The target is the small subunit of exodeoxyribonuclease 7 from Chloracidobacterium.

Target sequence: MPTPKAPESLTYEAALAELEQIVQQMEDGQLPLEAALDLFERGMMLARHCRDRLLAAEQRIEIILKSADGSVITAPFAPTGDDADNE

Starting nanobody (the binder), numbered sequentially along its chain: QVQLQESGGGLVQAGGSLRLSCAASGSFFYVLSAGWYRQAPGKQREFVAISLYRGTYYAGSVKGRFTISRDNAKNTVYLQMNSLEPEDTAVYYCNVWGDGGQYWGQGTQVTVSA

The two are predicted to dock like this:
């Protein structure tokens, strides 16, 4: 029964799947307090890892979209410009 | 399709020892926890012991008498039960949380006679 890997070594998908299992186990409510706190700590580390991976992917998308519409990353937009394609 | 099979239950006199085993029929990519719960007649199922990814935890009533351990090569979790008391009489259930979700064994009866 292998132990889980360090969170920083996981892909986004693997970390998310493990986080979902942690949440389900905590919702089951059969853990003693000390074990629940230990599991919660790992859940927080996984959630942070997932967020960091998602932010990195969003930054790549923003650079690509700005390059595609001809925007200069170091220069401001015109005042009436919308913040289109933020995703 | 992982299934858990408990073994090692039985009848023992007070002060005696038993070793419970819980073997998984399949492989896990990871196991968050492997543990033991018990249910006496007319009572709710209660926590006994759990092995998490980095620590072990015990119910106060069994601490110092029971020891949980894993054998990853055999895909098995154990409960060594020493200094057994009549109050330990119950059906003992193995519980595993892994990459496929939660799994329960069917239980093994432990009976401790005075």
């Amino acid at each position: 029964m292998p132990t889980p890997k360090a969170p920083e070594s996981l892909t986004y998908e693997a970390a998310l799947a493990e986080l979902e299992q942690i949440v389900q186990q905590m919702e089951d409510g059969q853990l003693p307090l000390e074990a629940a706190l230990d599991l919660f700590e790992r859940g927080m580390m996984l959630a942070r890892h997932c967020r960091d991976r998602l932010l990195a992917a969003e930054q790549r998308i923003e650079i690509i979209l700005k390059s595609a519409d001809g925007s200069v990353i170091t220069a401001p937009f015109a005042p009436t410009g919308d913040d289109a394609d933020n995703e | 399709q992982v299934q858990l099979q408990e073994s090692g239950g039985g009848l023992v006199q007070a002060g005696g020892s038993l070793r419970l085993s819980c073997a998984a029929s399949g492989s896990f990519f990871y196991v968050l926890s492997a543990g033991w719960y018990r249910q006496a007649p007319g009572k709710q199922r209660e926590f006994v012991a759990i092995s998490l990814y980095r620590g072990t935890y015990y119910a106060g009533s069994v601490k110092g008498r029971f020891t949980i351990s894993r054998d990853n090569a055999k895909n098995t979790v154990y409960l060594q039960m020493n200094s057994l008391e009549p109050e330990d009489t119950a059906v003992y259930y193995c519980n595993v949380w892994g990459d496929g979700g939660q799994y329960w064994g069917q239980g093994t009866q432990v009976t401790v006679s005075a």

All structures and binding outcomes here are computed predictions, not measurements.

The first mutant is Y30F + Y53E + W97S. Binder Y30 packs against target P4 and E18, Y53 against target P4 and R42 with a hydrogen bond to D38, and W97 against target Q24, Q25 and D28. The probable effect on binding is a large impairment. F30 keeps only E18, E53 keeps only P4, and S97 hardly reaches the target, suggesting too much lost contact surface. The starting sequence remains the working design.

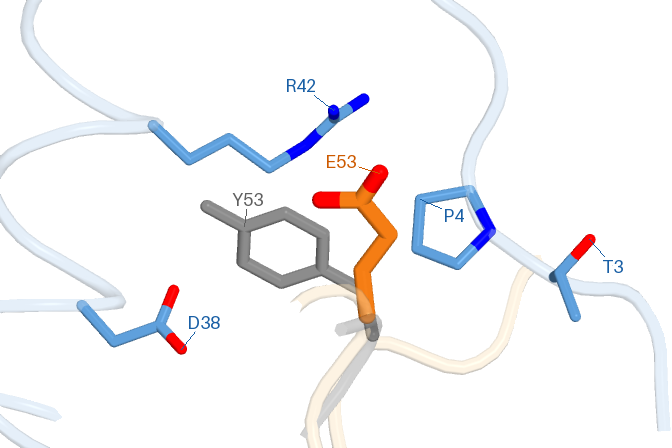
Y53E beside target P4, D38 and R42, with the old side chain gray, the new one orange and target residues blue. Here and below, any dashes link polar atoms that lie close in one sampled model; only those that persist from model to model count as bonds in the text.

Y53E + W97R replaces two of the same aromatic residues and is expected to leave binding about unchanged. E53 again loses target D38 and R42, but R97 hydrogen-bonds to target Q21, Q24 and Q25. A long hydrogen-bond donor suits these glutamines and may offset the loss. Neither substitution is retained.

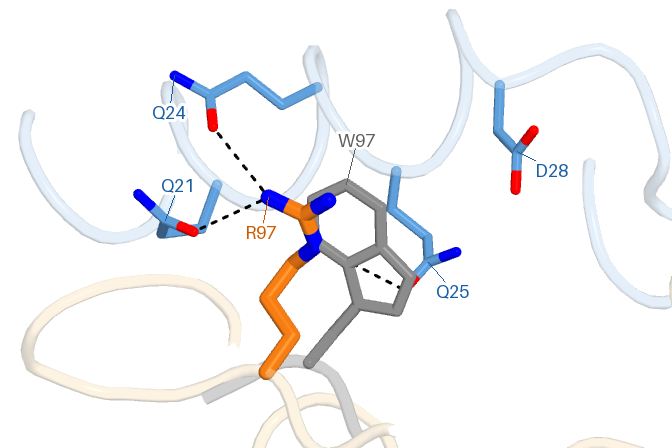
W97R beside target Q21, Q24, Q25 and D28.

Y30N + R54K + W97F alters binder positions 30 and 97 along with R54, which forms salt bridges to target D38 and E41. The prediction is a regression from the working design. N30 bonds to the target K5 backbone and K54 keeps both bridges, but F97 loses target D28 and binder Y53 loses its bond to target D38. These losses may outweigh the gain.

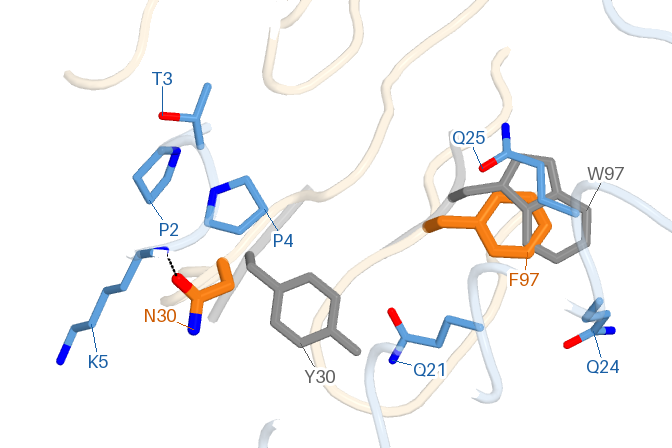
W97F and Y30N with target P4, K5, Q24 and Q25.

A34D + G98E changes binder residues that only graze target M1 and Q21, respectively. A large impairment is probable. Neither acid gains a contact, and hydrogen bonds to target P2, Q30 and D38 disappear elsewhere. The substitutions may disturb the nanobody's own structure, though the contacts do not establish this.

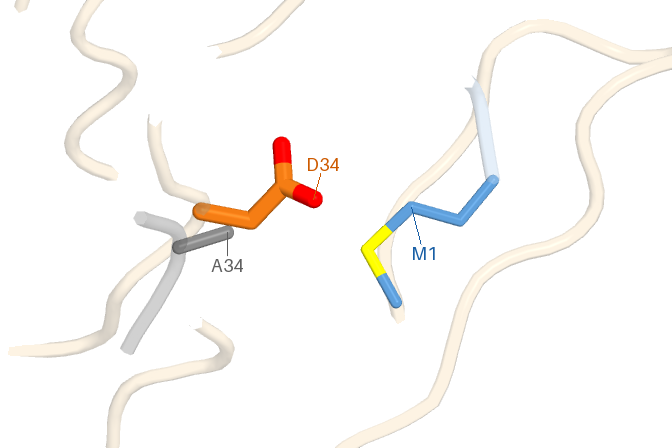
A34D near target M1.

In L52G + Y53F + G101A, binder L52 starts against target A35 and D38, Y53 bonds to target D38, and the G101 backbone bonds to target Q21. The complex is expected to weaken greatly. F53 packs against target P4, D38, L39 and R42, but both hydrogen bonds vanish and G52 makes no stable contact. Removing the leucine plausibly leaves a gap against the target helix.

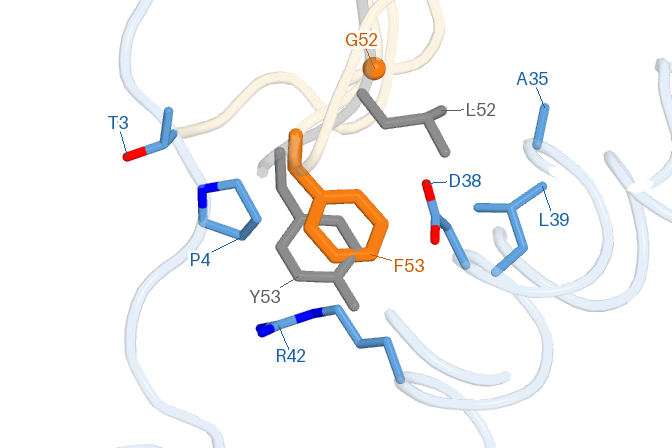
Y53F and L52G with target P4, A35, D38, L39 and R42.

F28I + Y53H replaces binder F28, which lightly touches target M1 and P2, and the tyrosine spanning target P4, D38 and R42. Predicted binding falls below that of the working design. I28 only brushes target P2 and H53 only target R42, so the smaller histidine ring appears unable to fill the tyrosine's site.

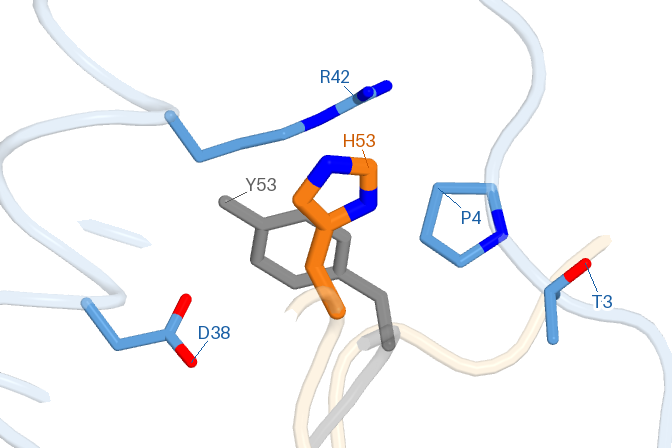
Y53H beside target P4, D38 and R42.

F29D + L32Y changes two CDR1 residues: F29, barely in contact with target P2, and L32, which lies on target E18, Q21 and I22. The result is a probable improvement. Y32 keeps those contacts, reaches target L39, and hydrogen-bonds to Q25 and the backbones of Q21 and I22. D29 contributes little visible contact, making the tyrosine's ring and hydroxyl the likelier cause. This mutant becomes the working design.

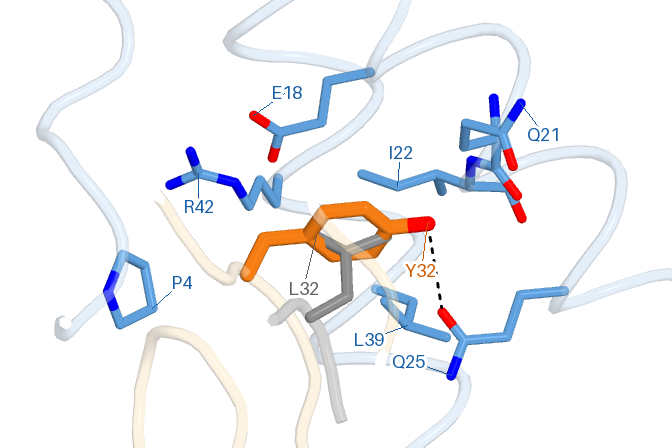
L32Y among target E18, Q21, I22, Q25 and L39.

Y30K + Y32R + Y58K replaces that new tyrosine, binder Y30 (now on target K5 and E18) and Y58 (at the edge of target P32). The complex is expected to strengthen. K30 has no persistent contact, R32 packs on target E18 and Q21 and bonds to the latter, and K58 remains peripheral. Binder Y53 gains a bond to target E18. Added positive charge may suit this acidic target, but the contacts do not clearly explain the gain. All three substitutions carry forward.

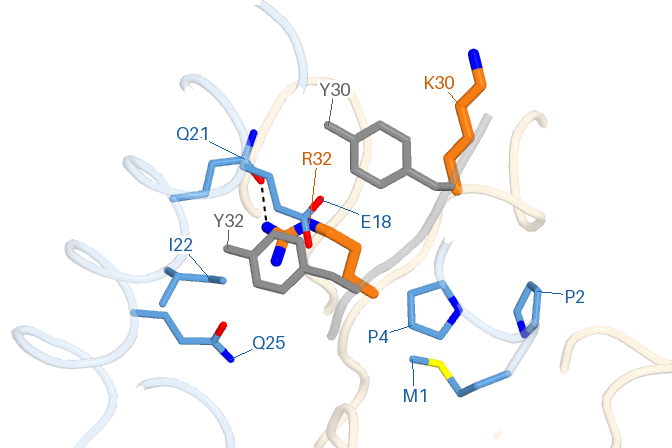
Y32R and Y30K with target P4, E18, Q21, I22 and Q25.

R32Y + G101R replaces the arginine bonded to target Q21 and a glycine now only skirting that residue. The prediction is a regression, so the working design stands. Y32 contacts only target P4 and E18, without its earlier hydrogen bonds, and R101 adds almost nothing. The tyrosine's fit seems to depend on its neighbors.

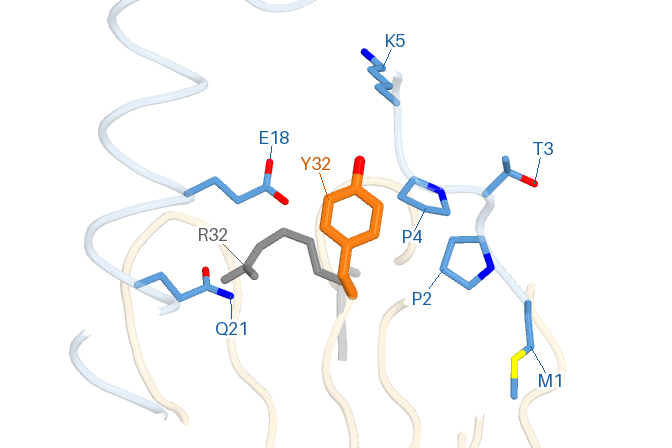
R32Y near target P4, E18 and Q21.

Y53R + Y57W changes two CDR2 tyrosines. Y53 lies on target P4, I22, L39 and R42 and bonds to E18 and D38, while Y57 covers target E34, A35 and D38 and bonds to D38. Binding is probably severely impaired. No reliable pose emerges, so the new contacts are unknown. Arginine near target R42 and loss of the binder's Y57 hydroxyl are both plausible liabilities.

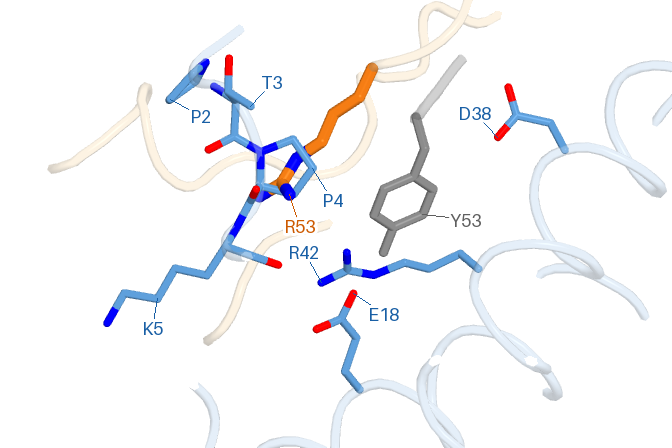
Y53R, overlaid on the working design's pose, near target P4, E18, D38 and R42.

R32Y + G55S + G101R revisits the two positions near target Q21 and adds binder G55, whose backbone bonds to target D38. The complex is expected to weaken sharply. Y32 packs only on target E18 and Q21, the R101 backbone bonds to Q21, and S55 loses the D38 bond. The drop exceeds that for R32Y + G101R alone, suggesting that the CDR2 turn needs glycine's backbone freedom.

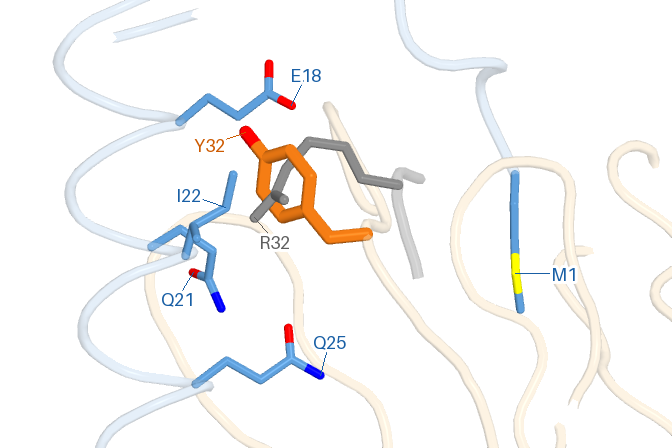
R32Y beside target E18, Q21, I22 and Q25.

K30N + R32Y + G101R combines the same pair with replacement of binder K30, which has no lasting target contact. Predicted binding improves on the working design. N30 bonds to target E18 and the K5 backbone and packs on K5 and L10. Y32 recovers its hydrogen bonds and spans target E18, Q21, I22, L39 and R42, while binder D29 forms a salt bridge to target K5. Only K30N separates this mutant from R32Y + G101R, so asparagine makes the difference here, probably by positioning CDR1. This is the new working design.

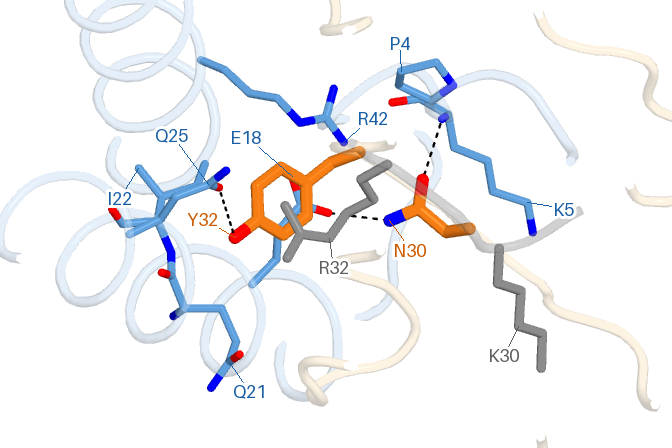
R32Y and K30N with target K5, E18, Q21, I22, Q25 and R42.

F28L + D29V alters binder F28, now on target M1 and P2, and the aspartate paired with target K5. The outcome is a probable wash, and neither substitution is kept. L28 retains P2 and V29 still packs on K5, so the salt bridge appears dispensable.

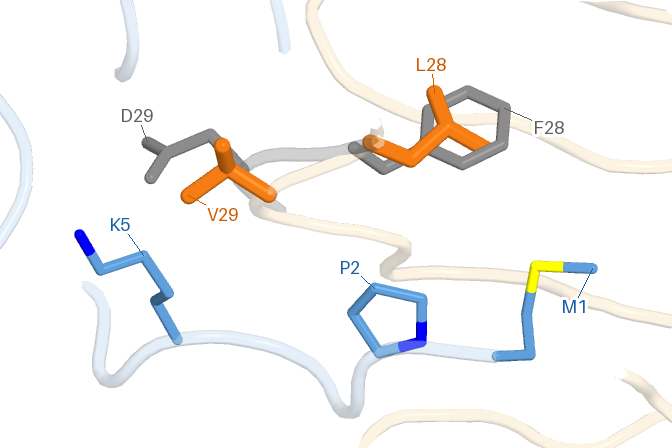
D29V and F28L with target M1, P2 and K5.

F28L + Y57F + V96R changes binder F28 and V96, both touching target M1, and Y57, bonded to target D38. A much weaker complex is expected. The pose shifts, L28 and R96 lose contact, and F57 keeps its packing without the bond. Since F28L was tolerated alongside D29V, the missing hydroxyl or the bulky charge at position 96 is more suspect.

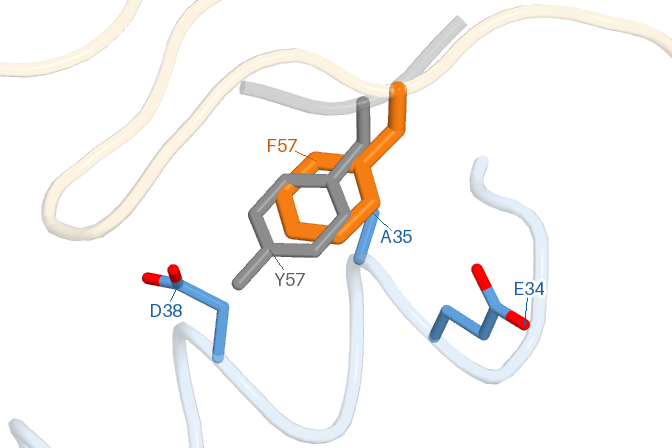
Y57F beside target E34, A35 and D38.

Y32H + Y53I + G55S replaces the binder's extensively bonded Y32, Y53 (now on target P4, P7, R42 and M45) and G55 (bonded to target D38). The prediction is a regression. H32 keeps target E18, I22 and Q25 but neither backbone bond, I53 keeps only P4 and R42, and S55 again loses its D38 bond. Each loss could contribute.

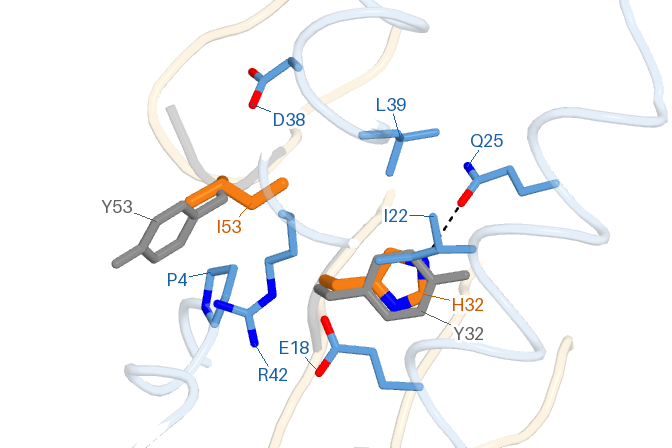
Y32H and Y53I with target P4, E18, I22, Q25 and R42.

In S33H + R54K, binder S33 initially bonds to target Q25, and R54 engages target D38 and E41. A large impairment is probable. Both replacements preserve those interactions, but binder Y32 loses its bonds to the target Q21 and I22 backbones. The larger histidine may displace its neighbor, although R54K cannot be excluded as a cause.

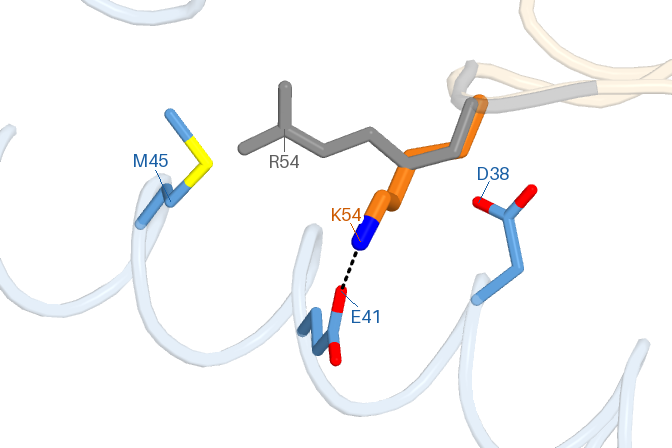
R54K beside target D38, E41 and M45.

Y32S + L52K + Y57N replaces binder Y32 with its hydrogen-bond network, L52 on target A35, D38 and L39, and Y57 on target E34, A35 and D38. The complex is expected to weaken substantially. K52 keeps its packing and adds a salt bridge to D38, but S32 retains only target E18 and N57 only A35. The new charge pair apparently cannot compensate for two missing rings.

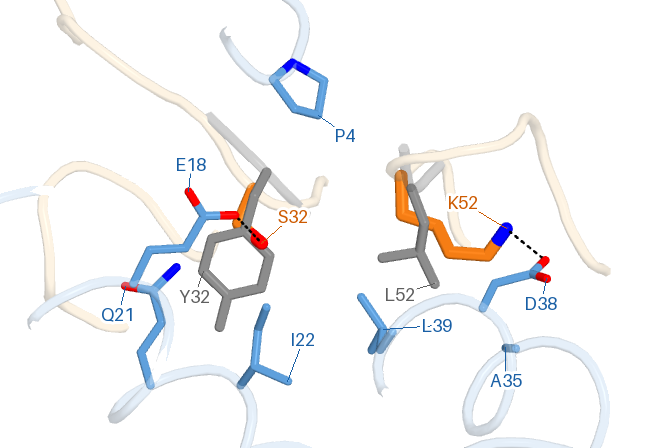
Y32S and L52K with target E18, Q21, I22, A35, D38 and L39.

Y32P + S33W changes the adjacent binder residues that both bond to target Q25. Predicted binding falls far below the working design's. P32 of the binder touches only target E18, and W33 packs on target Q21 and Q25 without a hydrogen bond. Added bulk seems a poor replacement for the polar network, and proline may also distort the loop.

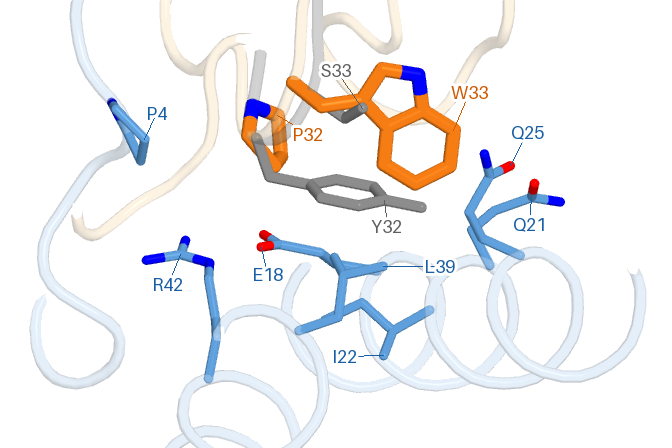
Y32P and S33W with target E18, Q21, I22 and Q25.

The best design overall carries F29D + Y30N + L32Y + Y58K + G101R relative to the start. It has a confidently modelled interface and is predicted to bind far better than the starting nanobody.

Final sequence: QVQLQESGGGLVQAGGSLRLSCAASGSFDNVYSAGWYRQAPGKQREFVAISLYRGTYKAGSVKGRFTISRDNAKNTVYLQMNSLEPEDTAVYYCNVWGDGRQYWGQGTQVTVSA

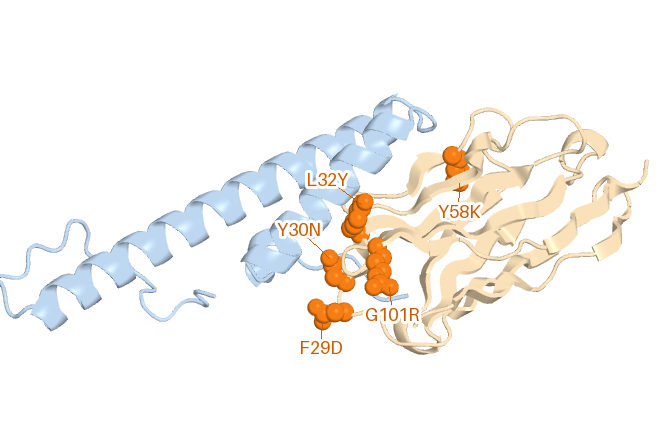
The final complex, with the target pale blue, the binder pale orange and side chains that differ from the start as orange spheres.

Against this target, the predictions favor a CDR1 that combines packing with hydrogen bonds. Tyrosine at binder position 32 fits among target E18, Q21, I22, Q25 and L39, and asparagine at 30 supports it by linking target K5 and E18. Arginine is workable at 32 when lysine occupies 30, and a small serine at 33 suits target Q25.

In CDR2, the predictions favor leucine at 52, tyrosines at 53 and 57, arginine at 54 and glycine at 55, covering the target helix around D38, E41 and R42. Binder position 97 suits a large side chain, tryptophan or possibly arginine, against target Q21, Q24 and Q25. Positions 28 and 29 appear more tolerant, and K58 and R101 have no demonstrated individual benefit.

The changes to avoid are serine at binder position 55 and, on evidence from combined substitutions only, small residues at 32, 52 or 97, bulk at 33, loss of the Y57 hydroxyl, and new charges at 34, 96 or 98.